The target is a DUF2384 domain-containing protein from Chromatiales.

Target sequence: MTLAVATNNASKDKAMVLAKALFNAGRGLGLSQTLIGRIVGKNRSTITRSGVDPESQNGQLALLLVRCYRSLYALMDGNEEQMKHWMHTPNRHTGGIPAEQMLSVAGLVHVYDYLEAIRGKV

Starting nanobody, numbered sequentially rather than by an antibody scheme: EVQLQESGGGLVQAGGSLRLSCAASGSISSISLLGWYRQAPGKQREVVAVINNAGLTSYVDSVKGRFTISRDNAKNTVYLQMNSLKPEDTAVYYCNVRDLSRDFTSEWGKGTLVTVSS

Predicted starting complex, target first:
Amino acid sequence: MTLAVATNNASKDKAMVLAKALFNAGRGLGLSQTLIGRIVGKNRSTITRSGVDPESQNGQLALLLVRCYRSLYALMDGNEEQMKHWMHTPNRHTGGIPAEQMLSVAGLVHVYDYLEAIRGKV
Amino acid sequence: EVQLQESGGGLVQAGGSLRLSCAASGSISSISLLGWYRQAPGKQREVVAVINNAGLTSYVDSVKGRFTISRDNAKNTVYLQMNSLKPEDTAVYYCNVRDLSRDFTSEWGKGTLVTVSS
């Protein structure tokens, strides 16, 4: 096995692990797989088939979404009903509905920054 | 390490325009988000617009159609063209570089004040 083949297999494994984490986070936040694809800029079917390379721009957006999930999970003591409610309820601190705000890169960054700020205070 | 310096802020009447510049010194990662943030009195600093290394842009709803972010890679500079300014755009505007490959670490400029009078 050449080094290039071994490197490709390791990269594919990381991409599939991130895809699983991404879909897990989406389920906990009440986001469909299609919506997740729109947030990270990669079609749901492509994510399922090929994963998301953590070193790509799409992969970094996926990691941001996963971090949002983990921050919200910690803030709400793992209560997924409360997490889904928060995601879909107008929030005066973020200036909109978080699930809708995440549909743009600026909105995803905005929600991420808010969650990190309140998590750092606790 | 990247150092950022904003310029171009000032006082402008509602409906007017300003162009902000942010000069960067040092290396910027190939997978970074460059952006403009603003902080109004008594509020948290919030993203306004971002641009990636490929030139793709994203804006918050409140500025769409009025603000344009751009970059000049040769000058290592990012710009924010602000048109149709409103009093609610009054804030200190900060340039930001977020390195997506390094745990989303941000570097911030010192800020430039934009005041929009009615």
């Amino acid at each position: 096995m050449t080094l290039a083949v071994a490197t490709n297999n390791a990269s594919k494994d990381k991409a599939m692990v991130l895809a699983k984490a991404l879909f897990n986070a989406g389920r906990g936040l009440g986001l469909s797989q299609t919506l997740i694809g729109r947030i990270v800029g990669k079609n749901r079917s492509t994510i399922t088939r090929s994963g998301v390379d953590p070193e790509s721009q799409n992969g970094q957006l996926a990691l941001l979404l996963v971090r949002c999930y983990r921050s919200l999970y910690a803030l709400m003591d793992g209560n997924e009903e409360q997490m889904k409610h928060w995601m879909h309820t107008p929030n005066r601190h973020t200036g909109g509905i978080p699930a809708e705000q995440m549909l743009s890169v600026a909105g995803l960054v905005h929600v991420y920054d808010y969650l990190e700020a309140i998590r750092g205070k606790v | 390490e990247v150092q950022l310096q904003e310029s171009g802020g000032g006082l402008v009447q509602a409906g007017g325009s300003l162009r902000l510049s942010c000069a960067a010194s040092g290396s910027i990662s190939s997978i970074s988000l460059l952006g403009w943030y603003r902080q109004a009195p008594g509020k948290q600093r919030e993203v306004v617009a971002v641009i990636n290394n490929a030139g793709l842009t994203s804006y918050v709803d409140s500025v769409k159609g009025r603000f344009t972010i751009s970059r000049d890679n040769a000058k290592n500079t990012v710009y924010l063209q602000m048109n149709s300014l409103k009093p609610e755009d009054t804030a200190v505007y900060y340039c930001n570089v977020r390195d997506l490959s390094r745990d989303f670490t941000s570097e911030w400029g010192k800020g430039t004040l934009v005041t929009v009078s009615s």

All structures and binding outcomes here come from computer prediction, not from experiments.

## Design 1: positions 52 and 54

Mutating the binder's Asn52 to Met and Ala54 to Phe, both in CDR2, improves predicted binding. Asn52 only grazes the target's Gln57, and Ala54 has no lasting contact. Met52 lies against target Gln57, Gln60 and Leu61, while Phe54 covers target Ser56 and Gln57. The larger nonpolar side chains probably bury more surface, but the pose also shifts, so neither can be credited alone. This design becomes the parent, the basis for further mutation and comparison.

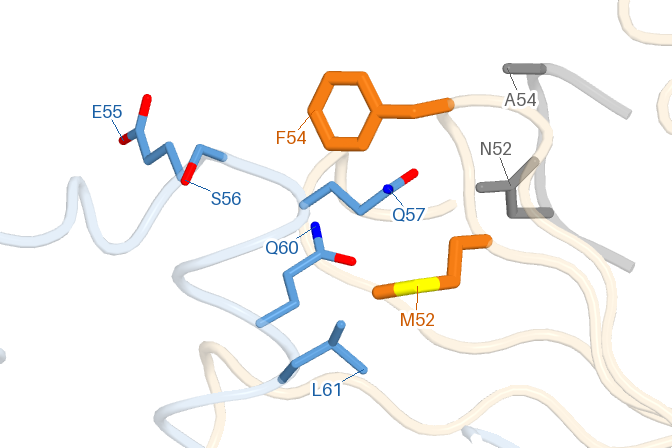
Asn52 to Met and Ala54 to Phe near target Ser56, Gln57, Gln60 and Leu61, with old side chains gray, new ones orange and target residues blue. Throughout, dashed lines are the polar contacts of just the one model drawn; the discussion ignores those that don't recur across predictions.

## Design 2: positions 33 and 54

With Leu33 to Pro in CDR1 and Phe54 to Lys, the design ranks worse. Leu33 now rests on the target's Leu64, a contact proline does not keep, and Lys54 holds target Gln57 but loses Ser56. Binder Ser30 and Ile31 also lose contacts, suggesting that proline's rigid backbone disturbs CDR1. The parent stays.

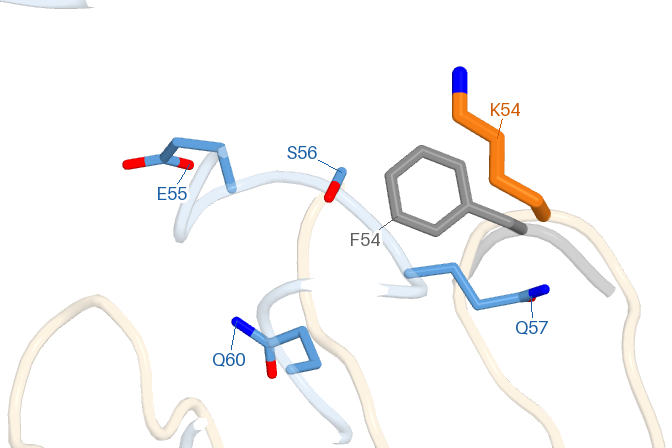
Phe54 to Lys beside target Glu55, Ser56, Gln57 and Gln60.

## Design 3: positions 33 and 104

Leu33 to Asp, together with Phe104 to Leu in CDR3, gives far lower predicted affinity. The Phe104 ring spans the target's Leu63, Leu64, Arg67 and Tyr112, whereas the smaller leucine holds none of them steadily. Asp33 only brushes target Leu64 and Val109, nonpolar partners that offer nothing to its charge. Either change could be costly, and both are dropped.

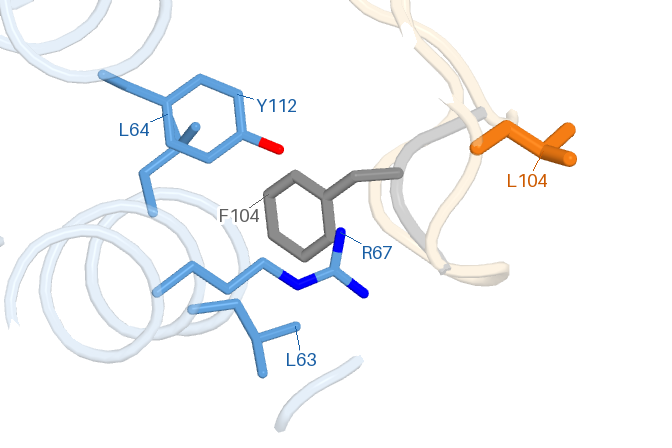
Phe104 to Leu among target Leu63, Leu64, Arg67 and Tyr112.

## Design 4: position 56

Changing Leu56 to Ile in CDR2 reduces predicted binding. Leucine leans on the target's Gln57, while isoleucine finds no steady partner here, and binder framework residue Tyr37 slips off target Asp113. The two side chains are isomers, so shape is the likely issue: isoleucine branches closer to the backbone. Leu56 is kept.

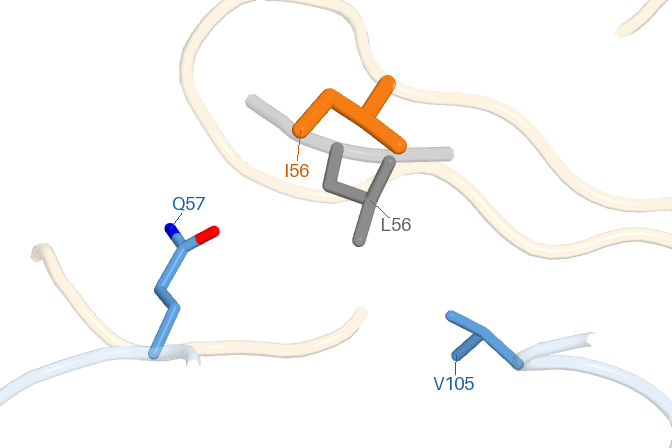
Leu56 to Ile near target Gln57 and Val105.

## Design 5: position 98

Arg98 to Gln, in CDR3, comes out far behind in the prediction. Arginine forms a salt bridge with the target's Asp113 and lies against its Tyr112. The shorter, neutral glutamine manages only a hydrogen bond to Asp113. The loop's backbone gains hydrogen bonds to target Arg67, but binder Asp103 loses its salt bridge to that residue, and Phe104 leaves target Leu63 and Leu64. Arg98, which stays, seems both to pair charges and to position CDR3.

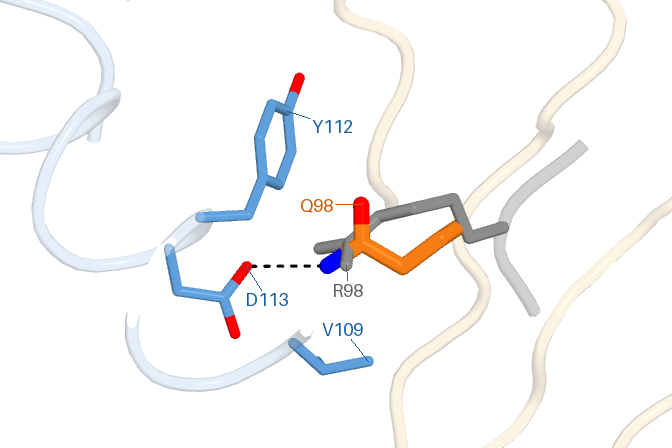
Arg98 to Gln beside target Val109, Tyr112 and Asp113.

## Design 6: position 54

Phe54 to Tyr leaves predicted binding about the same. The ring still covers the target's Ser56 and Gln57, and tyrosine adds a hydrogen bond to the backbone of target Glu55. Such a bond may gain little because both partners must give up bonds to water. The parent keeps phenylalanine.

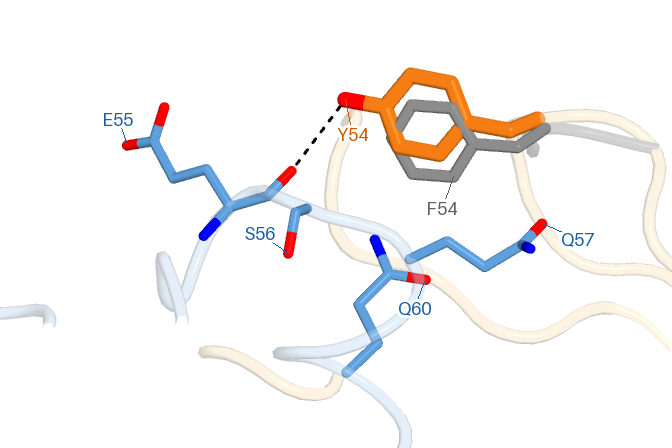
Phe54 to Tyr beside target Glu55, Ser56, Gln57 and Gln60.

## Design 7: position 33

Leu33 to Ala is predicted to bind far worse. Alanine's methyl group makes no steady contact where leucine meets the target's Leu64. Nearby packing rearranges too, with binder Val47 leaving target Val109 and binder Val50 leaving target Val105. This single mutation suggests that Leu33 fills an important nonpolar space, and the leucine remains.

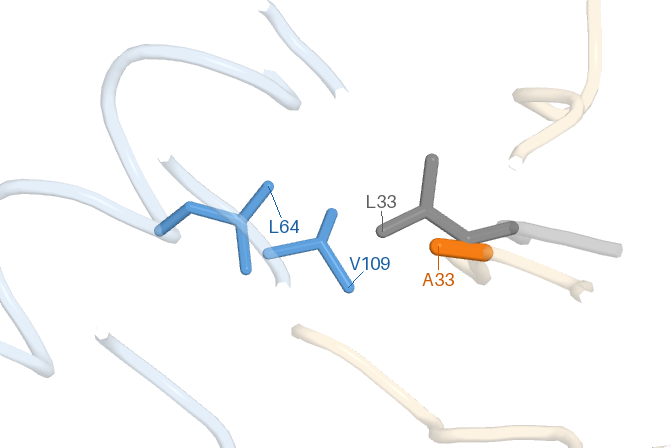
Leu33 to Ala near target Leu64 and Val109.

## Design 8: positions 54 and 56

Combining Phe54 to Gly with Leu56 to Ser lowers predicted affinity. Both original side chains cover the target's Gln57. Glycine scarcely reaches it, and the new serine trades packing for a hydrogen bond to it. That bond apparently cannot make up for removing both nonpolar groups, and the parent is unchanged.

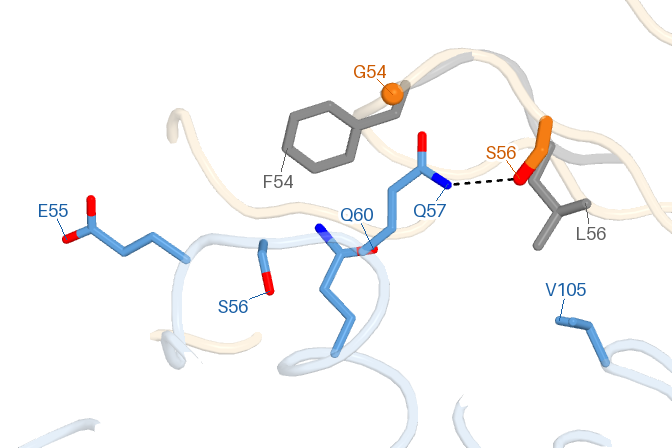
Phe54 to Gly and Leu56 to Ser near target Glu55, Ser56, Gln57, Gln60 and Val105.

## Design 9: positions 31 and 58

The design carrying Ile31 to Arg in CDR1 and Ser58 to Pro in CDR2 ranks far worse. It cannot be placed reliably on the target, so its contacts are unknown. In the parent, Ile31 touches target Glu55 and Gln60, and Ser58 nestles against target Val105 and Ala106, hydrogen bonding to their backbone. Proline cannot donate hydrogen bonds, a plausible cause, though the arginine may contribute. Neither is kept.

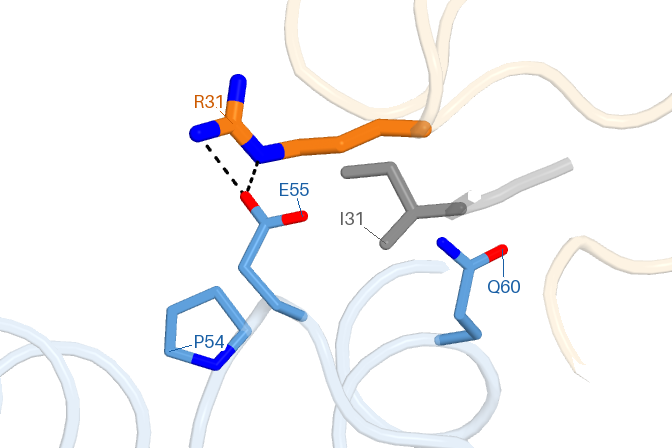
Ile31 to Arg near target Pro54, Glu55 and Gln60.

## Design 10: positions 33 and 56

Leu33 to Ile plus Leu56 to Ile falls behind the parent in the prediction. Ile33 only skims the target's Leu64 and Val109. Ile56 does pack against target Gln57 this time, so losing that contact may not be the whole explanation for design 4. Both leucines stay, and since Ile56 ranks worse alone, the cost of Ile33 is uncertain.

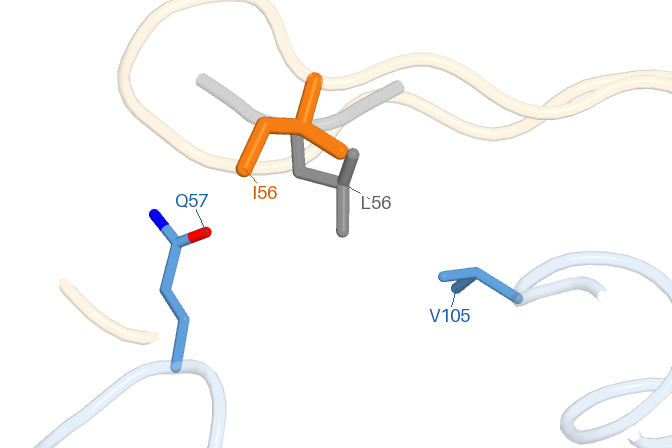
Leu56 to Ile beside target Gln57 and Val105.

## Design 11: position 31

Ile31 to Gly is predicted to bind better. Isoleucine's packing on the target's Glu55 and Gln60 dwindles to a faint touch on Gln60. Binder Val50 also leaves target Val109, and binder Asp103 loses its salt bridge to target Arg67. The contacts do not explain the gain, though glycine might let CDR1 adopt a less strained shape. This is the new parent.

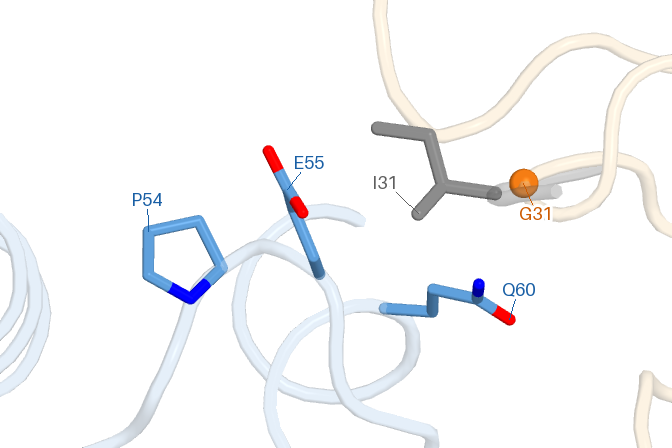
Ile31 to Gly near target Pro54, Glu55 and Gln60.

## Design 12: positions 55 and 101

With Gly55 to Leu in CDR2 and Ser101 to Asn in CDR3, predicted affinity is lower. Neither original residue holds the target, nor does Leu55, and Asn101 merely brushes target Pro54, Glu55 and Leu63. Binder Asp103 even regains its salt bridge to target Arg67. With no clear cause at the interface, one possibility is that the CDR2 turn accommodates leucine poorly. The parent stands.

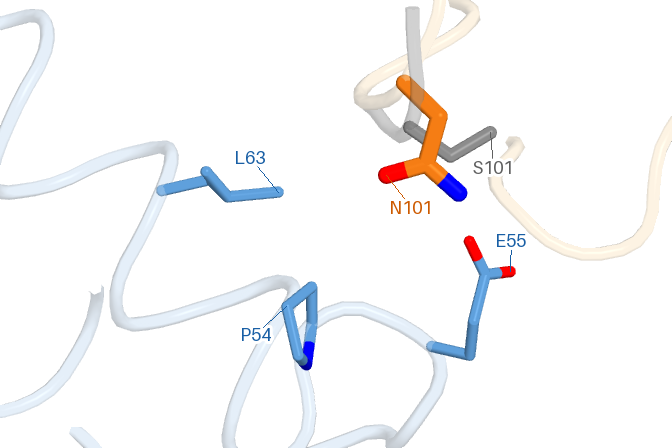
Ser101 to Asn near target Pro54, Glu55 and Leu63.

## Design 13: positions 56 and 58

Pairing Leu56 to Thr with Ser58 to Trp greatly reduces predicted binding. No trustworthy pose emerges. Tryptophan may be too bulky where serine meets the backbone of the target's Val105 and Ala106, while threonine shares the early branching of isoleucine. Both are discarded, and because position 58 again changes with a partner, its role remains an inference.

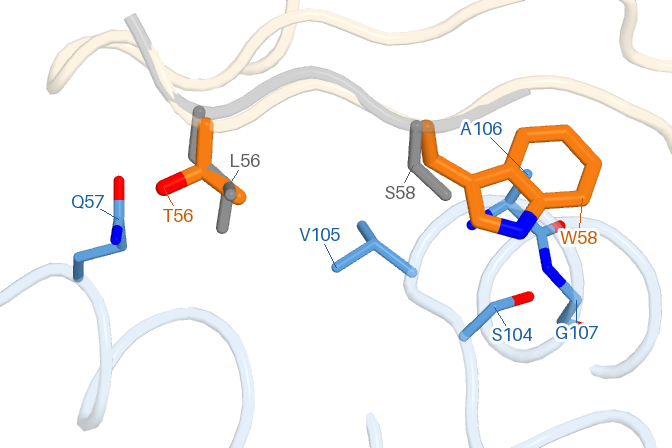
Ser58 to Trp and Leu56 to Thr, overlaid on the parent's pose, near target Gln57, Val105 and Ala106.

## Design 14: positions 32 and 101

Ser32 to Asn in CDR1, with Ser101 to Asn, comes out ahead in the prediction. Neither serine has a lasting contact. Asn32 now rests on the target's Gln60, and Asn101 hydrogen bonds to Gln60 and the backbone of target Pro54, a good use of an amide that can both donate and accept. Binder Leu100 also gains packing on target Leu64. Asn101 lacks these bonds in design 12, so its value may depend on its surroundings. Both mutations enter the parent.

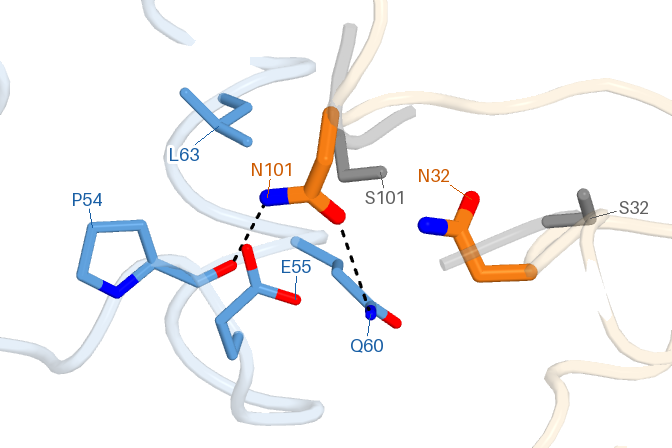
Ser101 to Asn and Ser32 to Asn among target Pro54, Glu55, Gln60 and Leu63.

## Design 15: positions 54 and 55

After Phe54 to Glu and Gly55 to Ser, predicted binding is essentially unchanged. Glutamate gives up the ring's packing on the target's Ser56 and Gln57, and position 55 still has no steady contact. Binder Asn53, however, gains hydrogen bonds to target Gln57 and Gln60, which may compensate. The parent is retained, but the ring appears dispensable in this setting.

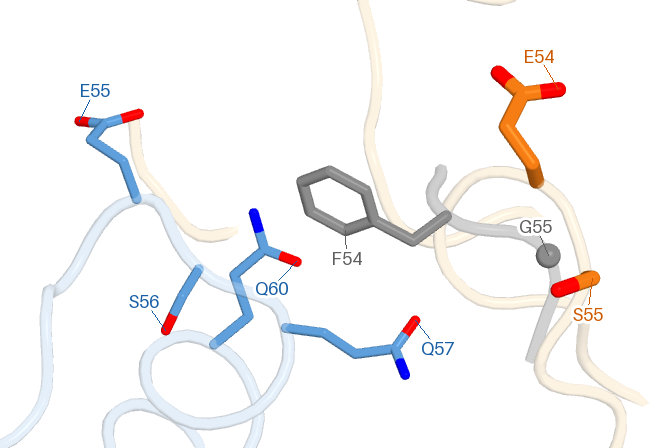
Phe54 to Glu and Gly55 to Ser near target Glu55, Ser56, Gln57 and Gln60.

## Design 16: position 100

Leu100 to Ser, in CDR3, ranks worse. Leucine packs against the target's Gln60 and Leu64, while serine offers only a hydrogen bond to Gln60. Binder Val47 and Val50 also come away from target Val109. As in design 8, a small polar group seems a poor exchange for nonpolar packing, so Leu100 stays.

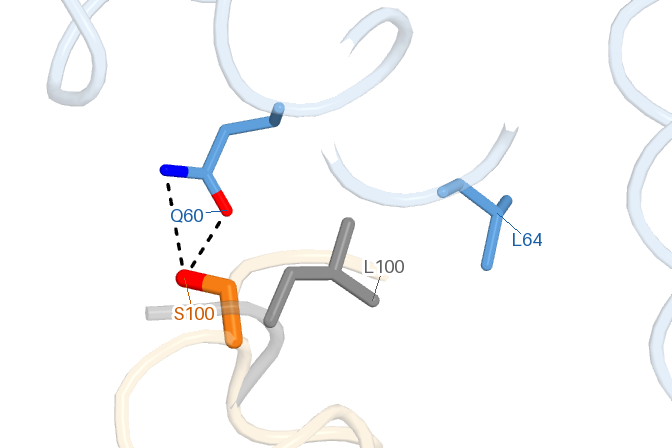
Leu100 to Ser beside target Gln60 and Leu64.

## Design 17: positions 98 and 101

Arg98 to Gln with Asn101 to Ile is predicted to bind far worse. Gln98 again reduces the salt bridge with the target's Asp113 to a hydrogen bond. Ile101 touches target Glu55, but its side chain cannot hydrogen bond to target Pro54 or Gln60. Gln98 alone causes a large predicted loss in design 5, so isoleucine's share is unclear. Neither is adopted.

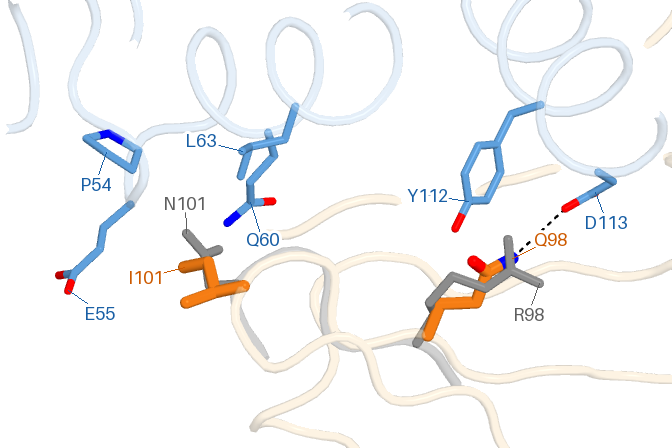
Asn101 to Ile and Arg98 to Gln near target Pro54, Glu55, Gln60, Tyr112 and Asp113.

## The resulting nanobody

Design 14 is the best overall, with a confidently modelled interface and far higher predicted affinity than the start. It carries Ile31 to Gly, Ser32 to Asn, Asn52 to Met, Ala54 to Phe and Ser101 to Asn.

Final sequence: EVQLQESGGGLVQAGGSLRLSCAASGSISSGNLLGWYRQAPGKQREVVAVIMNFGLTSYVDSVKGRFTISRDNAKNTVYLQMNSLKPEDTAVYYCNVRDLNRDFTSEWGKGTLVTVSS

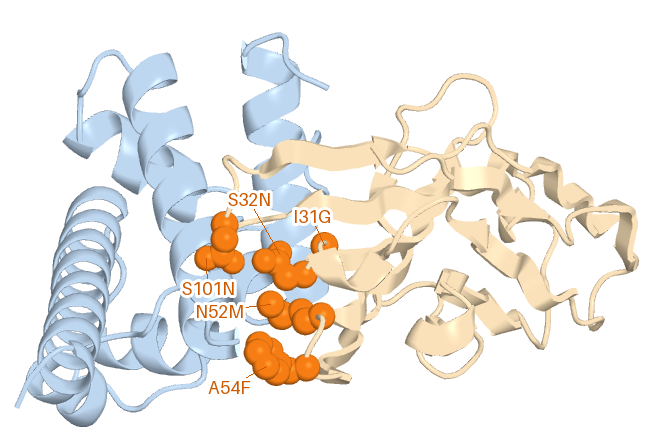
The whole final complex, with the target pale blue, the binder pale orange and side chains that differ from the start as orange spheres.

## What this target wants

The predictions favor nonpolar cover for the target's helical surface around Leu63, Leu64, Val105 and Val109, supplied by binder Leu33, Val47, Val50, Leu100 and Phe104. They also favor a long, positively charged side chain at binder position 98, facing target Asp113. Single mutations give the firmest support to Leu33 and Arg98, followed by Leu56 and Leu100.

Around the target's Gln57 and Gln60, the favored binder has Met52 and Leu56 for packing, asparagines at 32 and 101, and glycine at 31. Position 54 is more forgiving, accepting tyrosine or, alongside Ser55, glutamate. A small hydrogen bond donor at binder position 58 appears to suit the backbone of target Val105 and Ala106, although it is never varied alone.

The predictions argue against shrinking the binder's leucines at 33 and 100, putting isoleucine at 56 or neutralizing Arg98. Less certainly, they disfavor a smaller residue at 104 and proline or a bulky ring at 58.